Q: The target is a polyketide cyclase from Actinomycetes: MHLFECEAIFEAEPAAVWAVWTDVARWHEWDVSKEIARLDGPFQPGVSGWAKQRGTLGGSFTITVVEAGRRWVTECPMPMGKVIFDHVLEPVAGGRVRVVKKVDVEGGSAPLLRLLAPRMRREITESLAALESQVS

The starting binder is a nanobody, numbered sequentially along its chain: QVQLVEYGGGSVQAGGYLRLSCVASGSTSLILVMGWYRQAPGKERELVASISDEGSTHYADSVKGRFTISRDNAKNTVYLQMNSLKPEDTAVYYCAALAGIRGYTLYWGQGTQVTVSS

Predicted starting complex, target first:
Amino acid sequence: MHLFECEAIFEAEPAAVWAVWTDVARWHEWDVSKEIARLDGPFQPGVSGWAKQRGTLGGSFTITVVEAGRRWVTECPMPMGKVIFDHVLEPVAGGRVRVVKKVDVEGGSAPLLRLLAPRMRREITESLAALESQVS
Amino acid sequence: QVQLVEYGGGSVQAGGYLRLSCVASGSTSLILVMGWYRQAPGKERELVASISDEGSTHYADSVKGRFTISRDNAKNTVYLQMNSLKPEDTAVYYCAALAGIRGYTLYWGQGTQVTVSS
């Protein structure tokens, strides 16, 4: 079930955004929504990590797809379900990049998880603005 | 630790109405979403309606326009007003709560029977 996506166009090279966005251990340094983040291995499929947002609980995630410089996907387990985050970088004209984060939910809890979409959209919108500041 | 207790189930004739309530107790301050699922004999448990702590609602297509979910945050209670009941609404109705206590946890009530006869 697709919930929503957020996007922005950054005045930055895709490689610069990739380097910042995928450095999980440093998320807490620039993403005001993150208190803690770690990745328990190299940035590649099958590797798990943990992250905690401010004012909410932390949770585990697993990297499931890495297309270097272009796309990466994580899955966060939930009771009777999961949340899937798809992160996309698309070069556009003028040395810019379209940065997209897509949110899907699956499983028996998906109808309940759907109602978290407004909260998740606000967090992701703030996270993308913070990411832009790091690369601009 | 969240406990959910449902009230208001029973038997009615088709075209009738019922109002269910679900009272949450325990560590209720981190409940993010509450809702109603139902399960008819031989079928999978399915969502009926849900409501977030911010007031957003969602309904299954089969109940839209007939059922209304509402929440009294002060009482940690969620209501399901069921109007224009049909025999296919016959099921055990379960209250569910998604809470962010230690990770995300889904809590269930014991269920209340709703029976709609022709």

A: All structures and binding outcomes here are computed rather than measured.

Q: If the binder's G103L change were made, would binding suffer?

A: No, it is predicted to hold steady. In CDR3, glycine grazes target G58, while leucine grazes L57. The larger side chain finds little to grip, and the starting design remains the current lead.

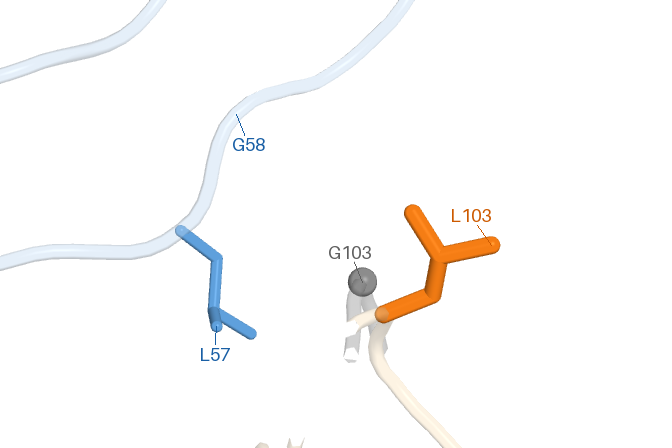
G103L beside target L57 and G58, with the old side chain gray, the new one orange and target residues blue. Throughout, dashed lines are the polar contacts of just the one model drawn; the discussion ignores those that don't recur across predictions.

Q: Is the E54F candidate predicted to bind more weakly than the current lead, or more strongly?

A: Much more weakly, the prediction says. This CDR2 glutamate forms salt bridges with target R119 and R122. Phenylalanine rests against R119 but cannot pair with either charge, which probably outweighs the packing gained. E54 stays.

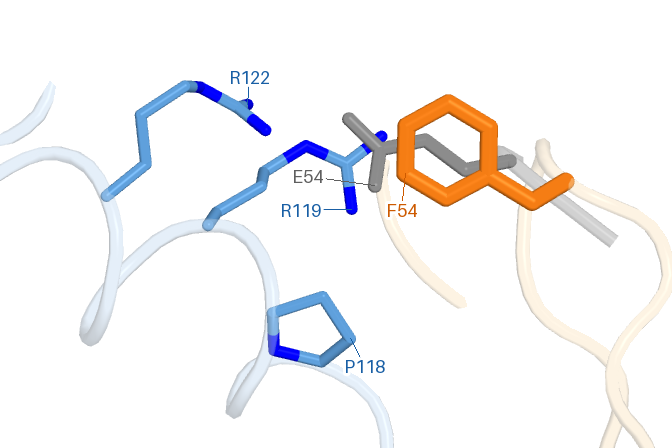
E54F with target P118, R119 and R122.

Q: Can you tell me whether D53A improves or worsens binding?

A: It worsens predicted binding sharply. Binder D53 also forms a salt bridge with target R119, and with alanine there, no reliable binding arrangement emerges. CDR2 seems to need both acids, so D53 stays.

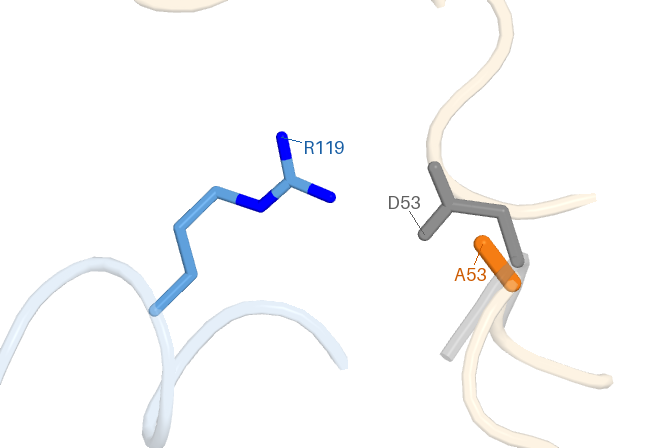
D53A with target R119.

Q: Does S56V impair binding?

A: No, predicted binding is about the same. The CDR2 serine brushes target L115 and P118, and valine settles against L115. That nonpolar contact brings no clear advantage, so the change is not kept.

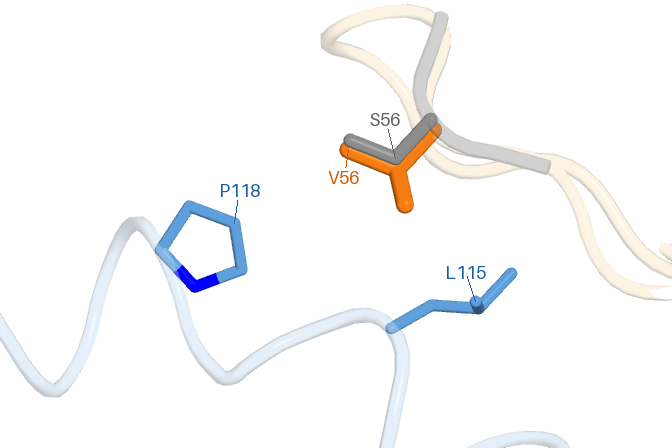
S56V with target L115 and P118.

Q: If G100R were made, would binding suffer?

A: Yes, predicted binding suffers badly. This CDR3 glycine has no consistent partner. Arginine lies against target Q53 and T56 and forms a salt bridge with E123, while binder R102 and G103 gain contacts with target L57 and G58. These gains don't explain the decline, and the change is dropped.

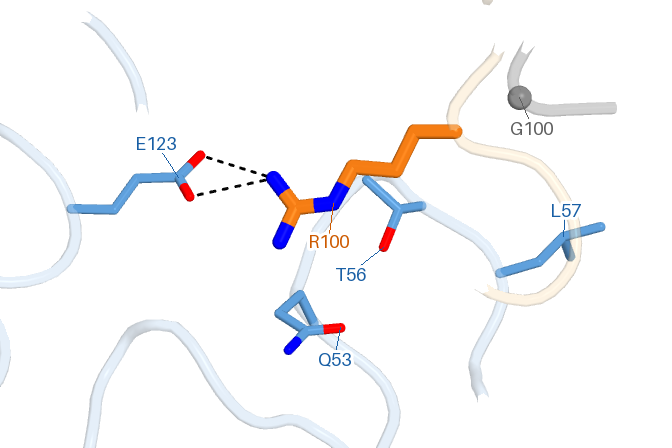
G100R with target Q53, T56, L57 and E123.

Q: Would the V33I candidate be expected to bind more weakly or more strongly?

A: More weakly, as modelled. Either residue at this CDR1 position nestles against target L112, L115 and L116. With isoleucine, binder L47 and H58 gain contacts, but framework Y37 loses both its hold on target L112 and its hydrogen bond to the G108 backbone. The extra bulk may shift how the binder sits, so V33 stays.

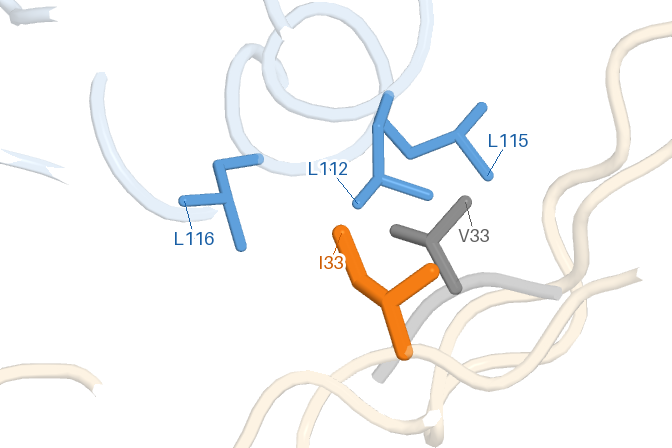
V33I with target L112, L115 and L116.

Q: Does L30G improve or worsen binding?

A: It improves predicted binding, and this candidate becomes the current lead. Neither leucine nor glycine at this CDR1 position touches the target consistently, so contacts don't explain the gain. Glycine might let the loop adopt a more suitable shape.

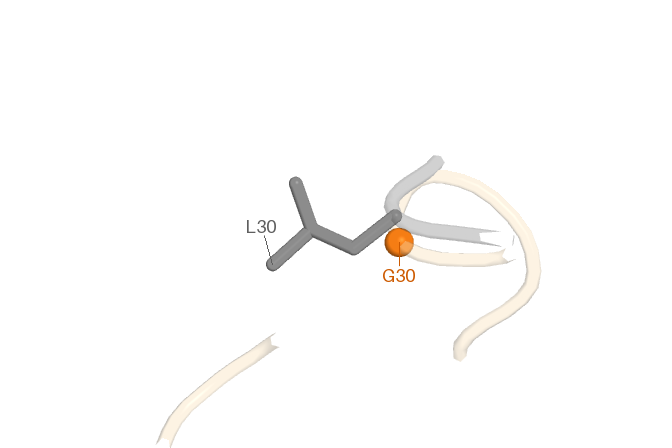
L30G, with no target residue close enough to be drawn.

Q: Does G100F impair binding?

A: No, it is predicted to improve binding, and joins L30G in the current lead. Glycine now skims target L57, and phenylalanine skims both L57 and G58. An uncharged ring may suit this spot better than arginine does, though such light contact leaves the reason uncertain.

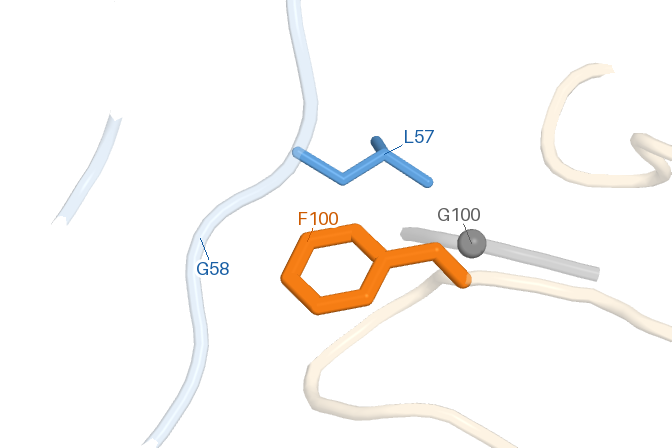
G100F with target L57 and G58.

Q: If Y104F were made, would binding suffer?

A: Yes, it is expected to suffer. The CDR3 tyrosine lies against target L57, M78 and P79. Phenylalanine keeps M78 but trades the others for C76, V83 and L113. Despite gains elsewhere in CDR3, binder Y37 loses its hydrogen bond to target G108, H58 leaves target R114, and L98 leaves target P79. Without its hydroxyl, the ring may slip into a more hydrophobic site and pull the interface askew. Y104 stays.

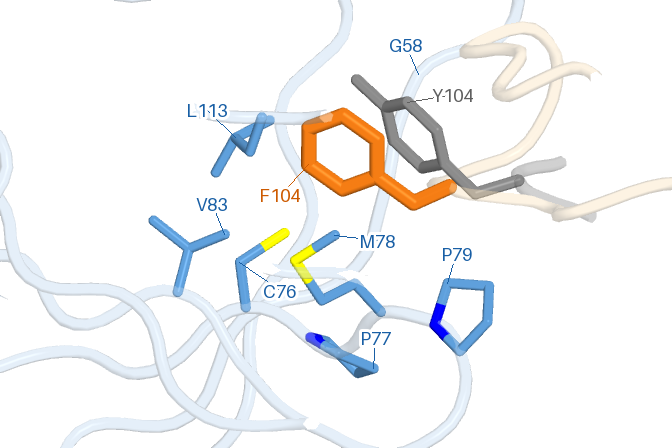
Y104F with target G58, C76, P77, M78, P79, V83 and L113.

Q: Is the S52H candidate predicted to bind more weakly or more strongly?

A: Far more weakly, by prediction. The small CDR2 serine sits against target L115, and with histidine the complex cannot be modelled convincingly. There is probably no room for a ring against this helix, so S52 stays.

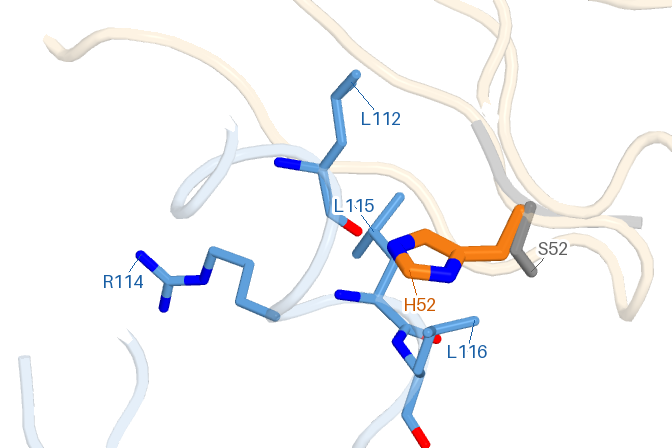
S52H laid onto the earlier design's pose, with target L112, R114, L115 and L116.

Q: Can you tell me whether T105E improves or worsens binding?

A: It improves computed binding and is added to the current lead, alongside L30G and G100F. Threonine and glutamate at this CDR3 position both make only glancing contact with target P79. No new salt bridge appears, and the contacts leave the gain unexplained.

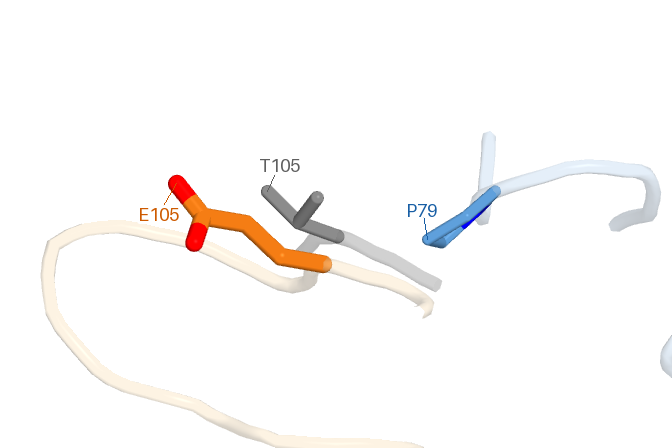
T105E with target P79.

Q: With E105 next door, does Y104F impair binding?

A: Yes, predicted binding is severely impaired. The ring again leaves target L57 and P79 for C76, V83 and L113, keeping M78. Binder L98 again loses target P79, this time gaining M78 and L113. The repeated shift suggests that tyrosine helps position CDR3 over P79, and it is retained.

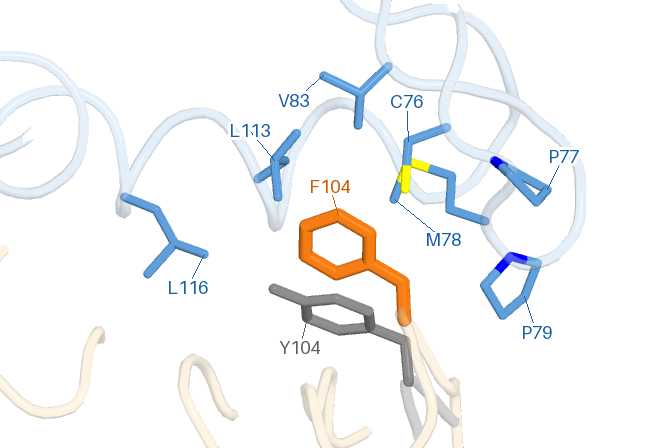
Y104F with target C76, P77, M78, P79, V83, L113 and L116.

Q: If S52I were made, would binding suffer?

A: Yes, heavily, according to the prediction. Serine fits against target L115, whereas isoleucine yields no dependable placement of the binder. A nonpolar replacement thus fares like the polar histidine, which points to size as the likely problem. S52 stays.

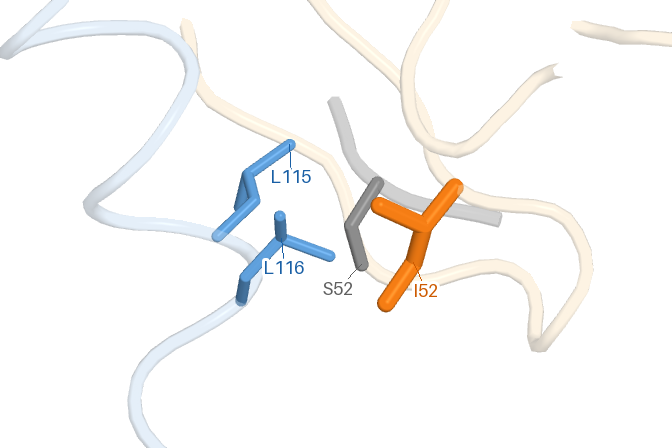
S52I with target L115 and L116.

Q: Would the L106N candidate be expected to bind more weakly or more strongly?

A: Much more weakly, as computed. This CDR3 leucine covers target P79 and M80, while asparagine instead hydrogen-bonds to S109. Binder L98 and Y104 also let go of P79, though they find other partners, and binder H58 loses target R114. A polar contact seems a poor substitute for covering this nonpolar loop, so L106 stays.

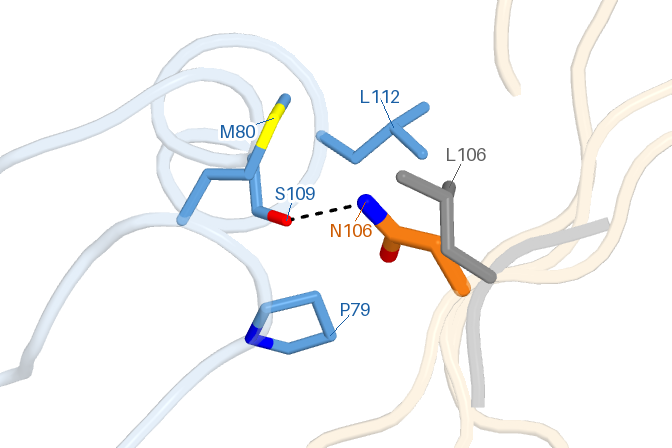
L106N with target P79, M80, S109 and L112.

Q: Does G35R improve or worsen binding?

A: It greatly worsens predicted binding. The CDR1 glycine just reaches target L112, and the arginine candidate has no trustworthy bound arrangement. A long, charged side chain probably crowds this hydrophobic spot, so G35 stays.

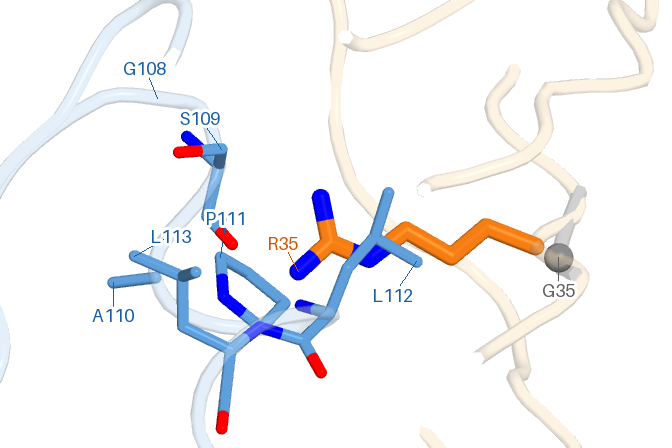
G35R laid onto the earlier design's pose, with target G108, S109, A110, P111, L112 and L113.

Q: Which design comes out best overall?

A: The one carrying L30G, G100F and T105E, with a confidently modelled interface and far better predicted binding than the start: QVQLVEYGGGSVQAGGYLRLSCVASGSTSGILVMGWYRQAPGKERELVASISDEGSTHYADSVKGRFTISRDNAKNTVYLQMNSLKPEDTAVYYCAALAFIRGYELYWGQGTQVTVSS

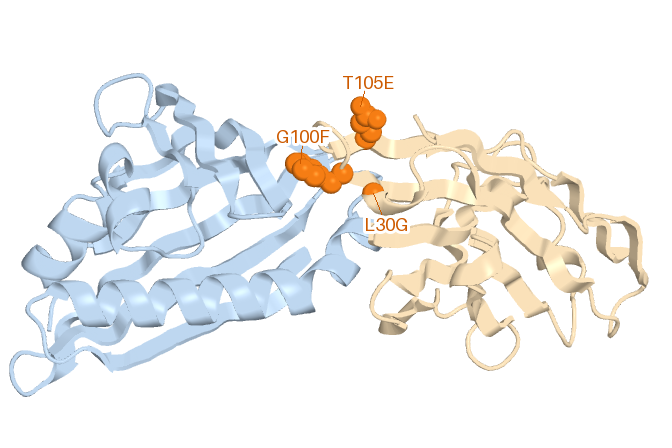
The whole final complex, with the target pale blue, the binder pale orange and side chains that differ from the start as orange spheres.

Q: What does this target want from a binder?

A: The predictions favor acids at binder 53 and 54, facing target R119 and R122, and nonpolar cover for the target's helical L112, L115 and L116, supplied by binder L32, V33 and L98. Around these, binder Y37 hydrogen-bonds to the target's G108 backbone, L47 meets target P111, and H58 engages target R114. The target's M78, P79 and M80 stretch is best served by tyrosine at binder 104 and leucine at 106, with L98 also on P79.

They also favor keeping binder 35 and 52 small, and disfavor removing either acid, enlarging V33, stripping the hydroxyl from Y104, making 106 polar or putting arginine at 100. The predicted gains come from binder G30, F100 and E105, which touch the target lightly or not at all, while extra contacts alone are no promise of improvement.